Client: The target is a MarR family transcriptional regulator from Bacillota, possibly just one domain: MNELDLYRSLSRNNNLSKSEMNVVIYCYNEKHTSKEIASYLGWKSPNIARLLIAMFNKGLLTRQQLEDKKTYIYTTDNSSPLLELE

The starting nanobody, numbered sequentially rather than by an antibody scheme, is: QVQLQESGGGLVQAGGSLRLSCAASGIILSSNVLAWYRQTPGKQRERIAIIDTDGRLYYVDSVKGRFTISRDDAKNTMYLQMNSLIPEDTAVYYCNLFRVTDDGNEHFWGRGTQVTVSS

In silico complex, binder last:
């Protein structure tokens, strides 16, 4: 439930990359744009888009397109089989 | 529309092997996240093996080296090869397909197959 428990769970039992793990933690119970996630990781925009699309396709994230038809917000999908939550 | 059907469960002696199958209709397995789960009475369902959309395999520690998840795309069927079985592996085993869409993600479940490992 809390951030420390999440970090410990992800560190023990998964093959997520360091970047994937950081995105999962950052978007856990929060919604963030790709720009916010890039800023959190210290990444440039083109690289973050590839990572987030890949994570979405693997079911680690859900996304919702905002009204501008350009911006996606991402959140961690707690029901994903790739997460060891609950 | 979407149906998942497990088979191959049964009673087996400790140290033995079983192969579980999950046949799918109404959906193609190869483009989705696939998993095996198991559940003992009174406990939450535990995911134990996963194939992701890139074909990467993941296992919980309790089954690593003993269980192998695989997929036959031509038969639209997923498998769980279970070797070196121990009584703690006794459970109902479920196949799961996790479909990713822009409208959200969805689990599809089979009905389960019982595996019983005697000492």
């Amino acid at each position: 439930m809390n951030e420390l428990d999440l970090y410990r769970s992800l560190s023990r039992n998964n093959n997520l990359s360091k970047s994937e793990m950081n995105v999962v933690i950052y978007c856990y119970n929060e919604k963030h744009t790709s720009k916010e996630i890039a800023s959190y990781l210290g990444w440039k925009s083109p690289n973050i888009a590839r990572l987030l699309i890949a994570m979405f396709n693997k079911g680690l994230l859900t996304r919702q397109q905002l009204e501008d038809k350009k911006t996606y917000i991402y959140t961690t999908d707690n029901s994903s089989p790739l997460l060891e939550l609950e | 529309q979407v149906q998942l059907q497990e088979s191959g469960g049964g009673l087996v002696q400790a140290g033995g092997s079983l192969r579980l199958s999950c046949a799918a209709s109404g959906i193609i397995l190869s483009s989705n996240v696939l998993a095996w789960y198991r559940q003992t009475p009174g406990k939450q369902r535990e995911r134990i093996a996963i194939i992701d959309t890139d074909g990467r395999l993941y296992y919980v520690d309790s089954v690593k080296g003993r269980f192998t998840i695989s997929r036959d795309d031509a038969k639209n069927t997923m498998y769980l090869q279970m070797n070196s079985l121990i009584p703690e592996d006794t459970a109902v085993y479920y196949c799961n397909l996790f479909r990713v869409t822009d409208d959200g993600n969805e689990h599809f479940w089979g009905r389960g197959t019982q595996v019983t490992v005697s000492s």

Where does it sit?

Consultant: All structures and binding effects here are computed, with no experimental measurement behind them. Binder CDR2 and CDR3 flank the target's S79–L82 loop. CDR2 also reaches target N15, while CDR3 meets target F56–G59, R63 and D77. Each candidate is compared with the parent, the best design so far.

Client: Take V33T+D52S+Y58F. Binder V33 rests against target K58, D52 grazes K58 and L82, and Y58 lies against N15 and L82.

Consultant: It is disfavored by the calculation. No reliable binding geometry emerges, so the cause is unclear and the parent stays.

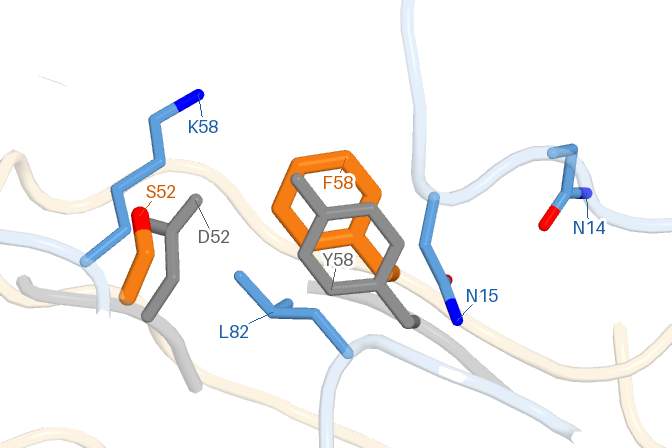
Y58F and D52S near target N15, K58 and L82, with old side chains gray, new ones orange and target residues blue. Here and below, any dashes link polar atoms that lie close in one sampled model; some don't hold up in repeat predictions, and the text doesn't count them.

Client: What about R56L+F98S+N105Q? Binder R56 sits near the like-charged target K58, F98 covers G59, S80 and P81, and N105 hydrogen-bonds to D77.

Consultant: This comes out behind in the prediction, with its placement uncertain. Losing the ring over target P81 may outweigh any relief of charge repulsion.

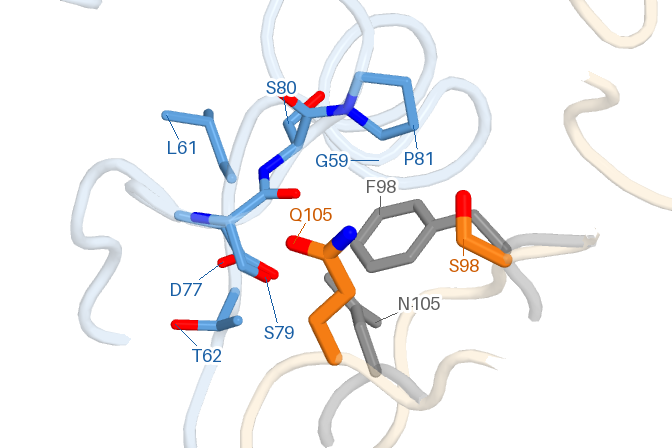
N105Q and F98S overlaid on the parent's pose, near target D77, S80 and P81.

Client: And D52Q+V100Y? Binder D52 skims target K58 and L82, and V100 contacts F56 and N57.

Consultant: The pair is predicted to be deleterious. The complex is poorly defined, though tyrosine may be too bulky for the valine's place.

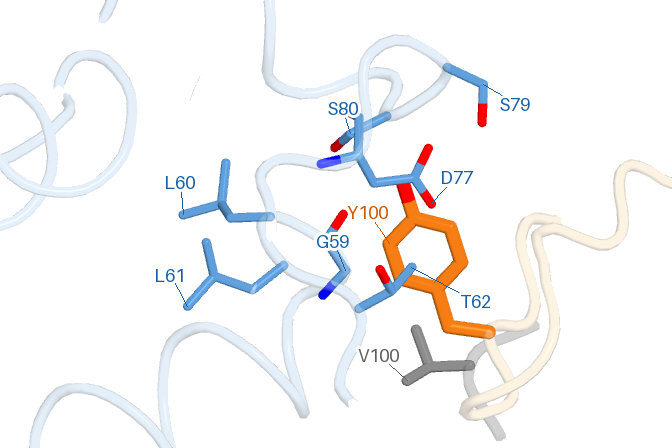
V100Y overlaid on the parent's pose, near target G59, L61 and T62.

Client: How does F98Y+D102A+H107P fare? Binder F98 covers target G59, S80 and P81, D102 forms a salt bridge with R63, and H107 touches P81 and hydrogen-bonds to the S79 backbone.

Consultant: The modelled interaction gets weaker, and no dependable pose results. Alanine cannot form the salt bridge, nor proline donate the hydrogen bond, so either could be responsible.

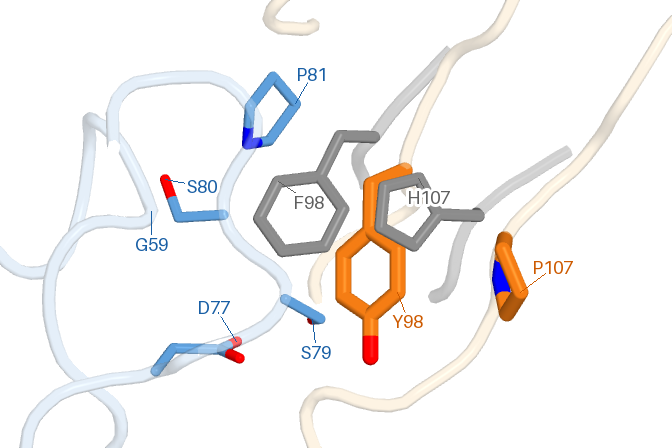
F98Y and H107P overlaid on the parent's pose, near target D77, S79 and P81.

Client: Consider I50V+F98Y+V100I. Binder I50 touches target P81 and L82, F98 lies over G59, S80 and P81, and V100 meets F56 and N57.

Consultant: The calculation favors it, and it becomes the parent. Binder Y98 hydrogen-bonds to target D77 and lies along S79–P81. I100 contacts N57, K58 and G59, V50 keeps P81, and V33 trades K58 for L82. The tyrosine hydroxyl plausibly adds a polar anchor while the ring still covers the proline, but the credit belongs to the set.

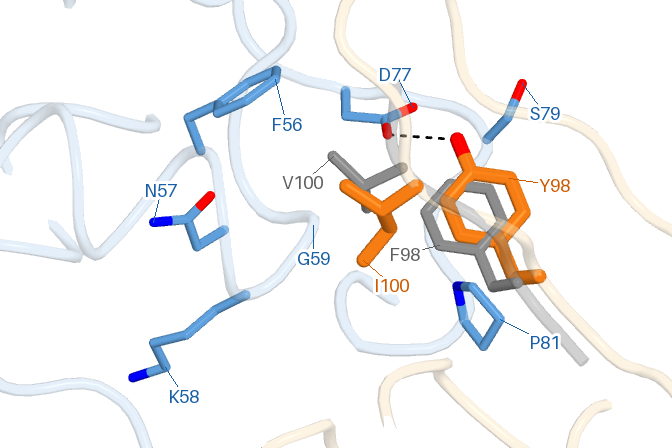
F98Y and V100I beside target N57, K58, D77 and P81.

Client: Next is Y58M+D102E. Binder Y58 lies against target N15 and L82, while D102 touches F56 and pairs with R63.

Consultant: These are predicted to be beneficial, and both are carried forward. Binder M58 retains N15 and L82 and adds target N13, and E102 keeps the aspartate's contacts. The binder's L57 backbone also gains a hydrogen bond to N15. Flexible methionine may let CDR2 settle better than the rigid ring does, though the glutamate could contribute too.

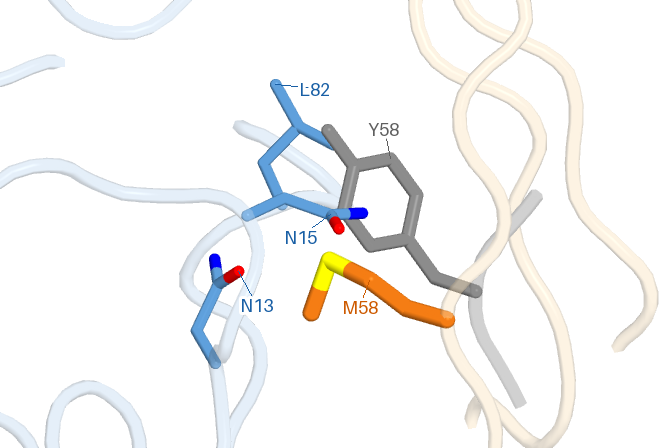
Y58M beside target N13, N15 and L82.

Client: What of D52L+Y98V+E102Y? Binder D52 now touches target L82, Y98 bonds to D77 and covers S79–P81, and E102 meets F56 and R63.

Consultant: It falls far behind in the prediction, without a trustworthy pose. The groups that engage target D77 and R63 both disappear, a likely reason.

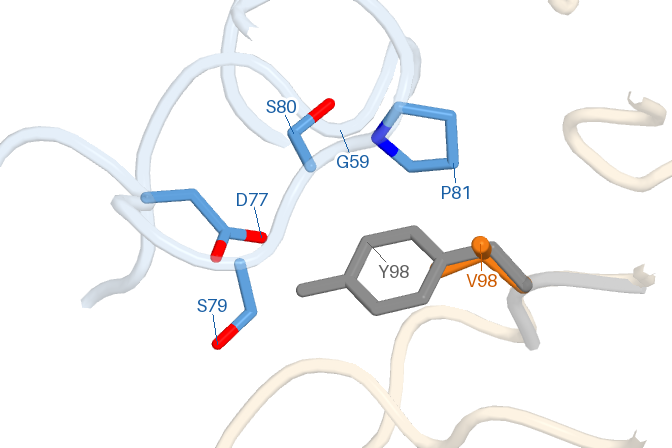
Y98V overlaid on the parent's pose, near target D77, S79 and P81.

Client: And V33L+D52S+M58R? Binder V33 touches target P81 and L82, D52 touches L82, and M58 spans N13, N15 and L82.

Consultant: The modelled interaction gets weaker, so the parent stays. Binder R58 hydrogen-bonds to target N13 but leaves N15 and L82. L33 loses P81, S52 only grazes L82, and the L57 backbone bond to N15 goes. One new polar contact apparently cannot repay these losses.

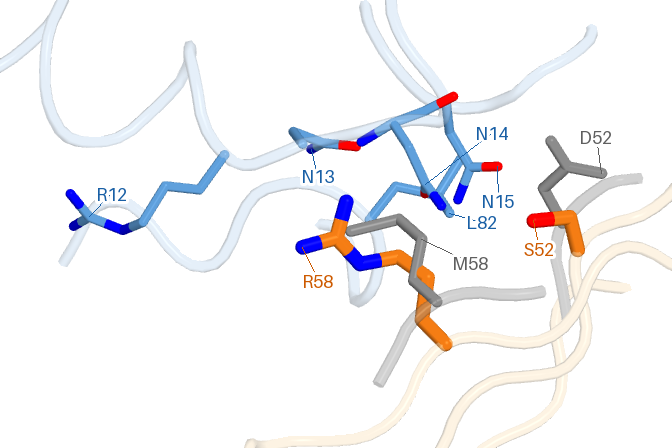
M58R and D52S near target N13, N15 and L82.

Client: Suppose D54R+Y98K+I100Y. Binder D54 brushes target K58, Y98 engages D77 and S79–P81, and I100 lies along N57–G59.

Consultant: That is predicted to be severely damaging, and the binder's position is unresolved. Lysine could in principle pair with target D77, but it offers P81 no ring, and arginine may repel K58.

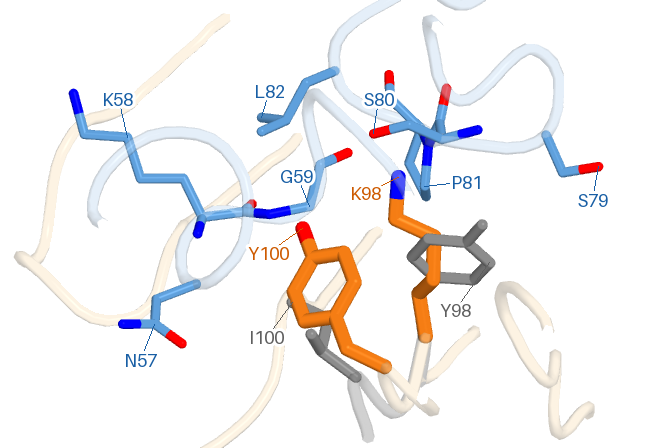
I100Y and Y98K overlaid on the parent's pose, near target N57, K58 and P81.

Client: How about D54T+Y98V+H107R? Binder D54 is at the edge of target K58, Y98 bonds to D77, and both Y98 and H107 contact S79 and P81.

Consultant: The calculation strongly disfavors it and gives no credible arrangement. Replacing both rings that meet target P81 probably undermines the hold on that loop.

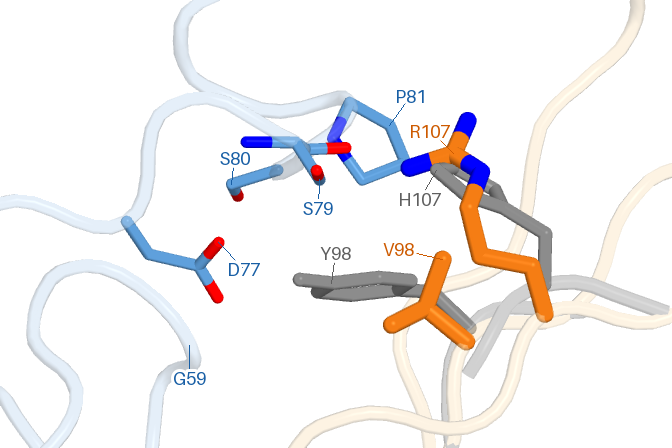
Y98V and H107R overlaid on the parent's pose, near target S79, S80 and P81.

Client: Then R56K+L57T+T101S. Binder R56 now hydrogen-bonds to the target's N15 backbone and sits near K58, the L57 backbone bonds to N15, and T101 grazes F56.

Consultant: This comes out ahead in the prediction and becomes the parent. Binder K56 still touches target N15, without the hydrogen bond or the close approach to K58. T57 keeps the backbone bond, and S101 still only grazes F56. Elsewhere, V50 regains L82 and Y98 adds a hydrogen bond to S79. Reduced repulsion may help, though no replacement is isolated.

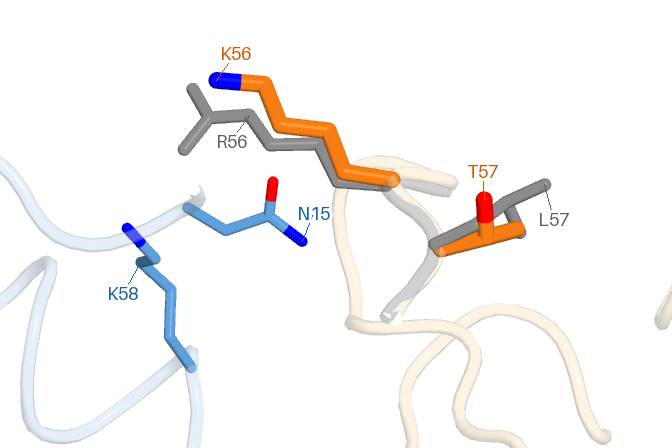
R56K and L57T near target N15 and K58.

Client: What happens with V33Y+T53N+S101T? Binder V33 contacts target P81 and L82, T53 rests on K58, and S101 skims F56.

Consultant: The modelled interaction gets much weaker, leaving the pose in doubt. Tyrosine at binder position 33 may crowd the target loop.

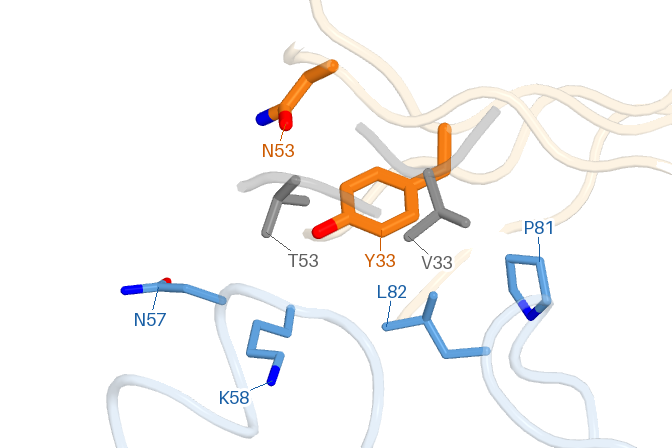
V33Y and T53N near target K58, P81 and L82.

Client: And T53I+N96E? Binder T53 leans on target K58, and N96 just reaches P81.

Consultant: They are predicted to be highly deleterious, with no well-defined complex. These modest contacts do not explain so large a drop, though burying a charge near the proline could be costly.

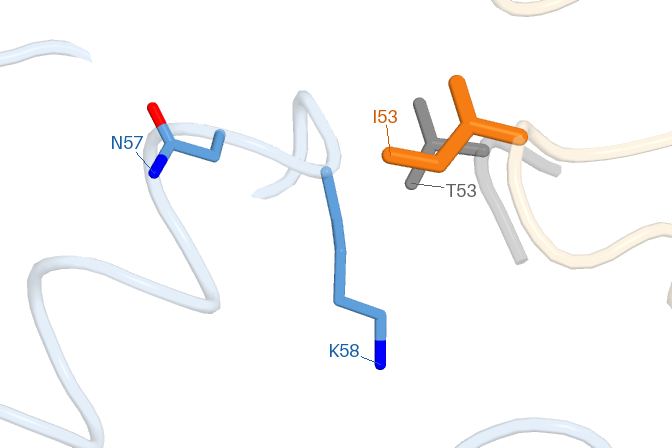
T53I beside target N57 and K58.

Client: Take V33T+K56R+Y98F. Binder V33 meets target P81 and L82, K56 touches N15, and Y98 covers S80 and P81 while bonding to D77 and S79.

Consultant: It is heavily disfavored by the calculation, and its placement is unreliable. Phenylalanine lacks the hydroxyl for those bonds, while threonine puts one against nonpolar target residues. Either may hurt.

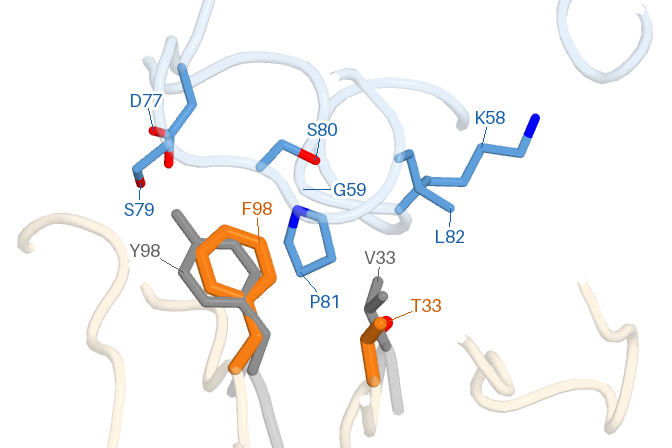
Y98F and V33T near target D77, S79, P81 and L82.

Client: What about V33S+N96T+Y98F? Binder V33 contacts target P81 and L82, N96 brushes P81, and Y98 bonds to D77 and S79.

Consultant: The prediction puts it far behind, with no settled pose. It shares the lost tyrosine hydroxyl and a polar position 33 with the previous candidate, so those explanations remain entangled.

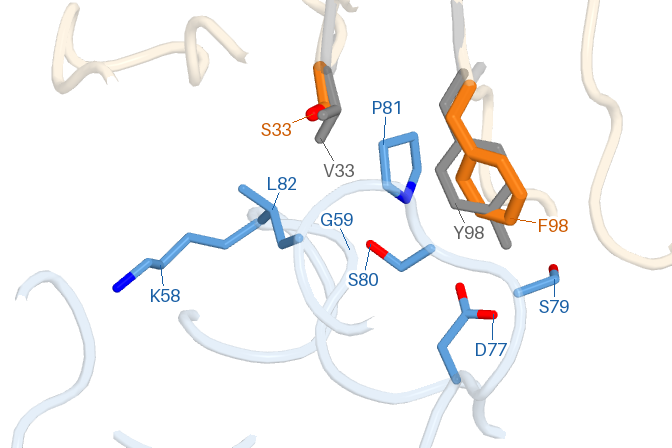
Y98F and V33S overlaid on the parent's pose, near target D77, P81 and L82.

Client: Consider V50Y+T57L+Y98T. Binder V50 touches target P81 and L82, the T57 backbone bonds to N15, and Y98 links D77 with S79–P81.

Consultant: These are predicted to be very damaging, and the geometry is uncertain. Threonine has a hydroxyl but is probably too short to reach target D77, and tyrosine may overfill binder position 50.

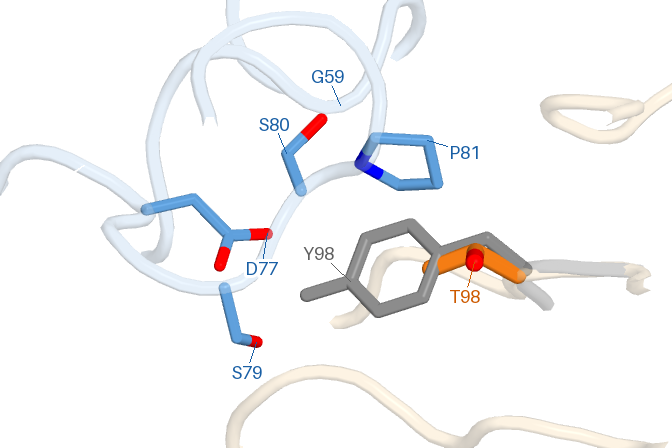
Y98T overlaid on the parent's pose, near target D77, S79 and P81.

Client: And Y98L+E102G? Binder Y98 engages target D77 and S79–P81, while E102 touches F56 and pairs with R63.

Consultant: The modelled interaction weakens sharply, with no convincing pose. Neither new side chain can make the old polar contacts, and glycine may also loosen CDR3.

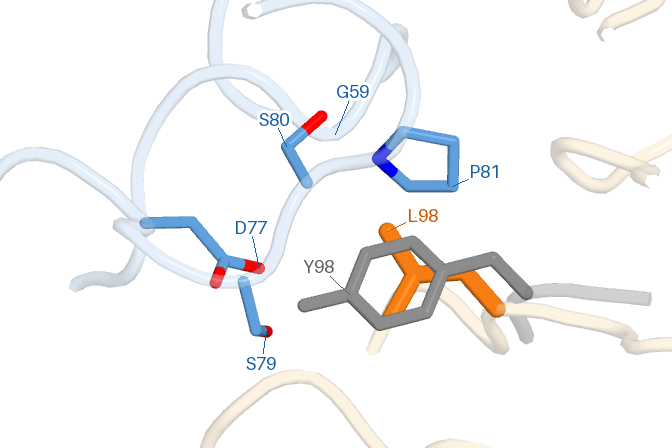
Y98L near target D77, S79 and P81.

Client: How does V50M+D52A+Y98L do? Binder V50 contacts target P81 and L82, D52 contacts L82, and Y98 bonds to D77 and S79.

Consultant: It is strongly disfavored by the calculation, and no clear binding mode appears. The salt-bridging glutamate remains here, which suggests leucine is a poor substitute for Y98, although the CDR2 replacements may share the blame.

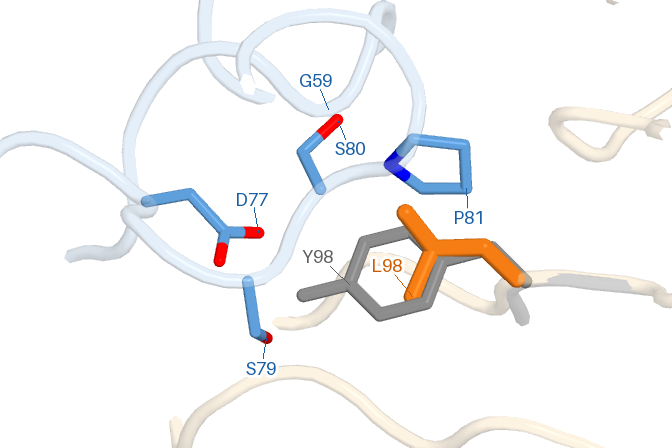
Y98L overlaid on the parent's pose, near target D77, S80 and P81.

Client: Which design is best overall?

Consultant: The current parent, carrying I50V+R56K+L57T+Y58M+F98Y+V100I+T101S+D102E. It is predicted to be far better than the start, with moderate confidence in its interface. Its sequence is: QVQLQESGGGLVQAGGSLRLSCAASGIILSSNVLAWYRQTPGKQRERIAVIDTDGKTMYVDSVKGRFTISRDDAKNTMYLQMNSLIPEDTAVYYCNLYRISEDGNEHFWGRGTQVTVSS

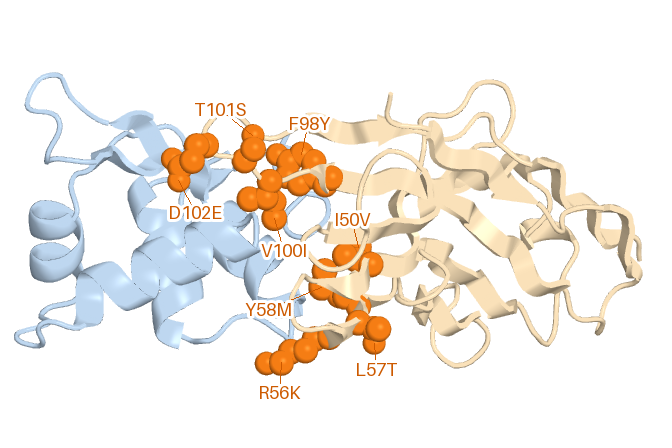
The whole final complex, with the target pale blue, the binder pale orange and side chains that differ from the start as orange spheres.

Client: So what does this target want from a binder?

Consultant: The predictions favor compact nonpolar side chains, binder V33 and V50, against target P81 and L82. They favor tyrosine at binder position 98, covering P81 while bonding to D77 and S79. Around it, binder N105 bonds to target D77, H107 and R47 to the loop's backbone, and Y37 to E84.

On one flank, they favor branched, nonpolar I100 along target N57–G59 and an acid at binder position 102 opposite R63. On the other, they favor flexible M58 between target N13 and L82, with K56 and the binder's position 57 backbone meeting N15.

Candidates that replace Y98, remove the acid at 102, put a polar residue at 33, or put tyrosine at 33, 50 or 100 all come out behind in the prediction. Those are the changes to avoid, though each comes bundled with others, so its individual cost is an inference.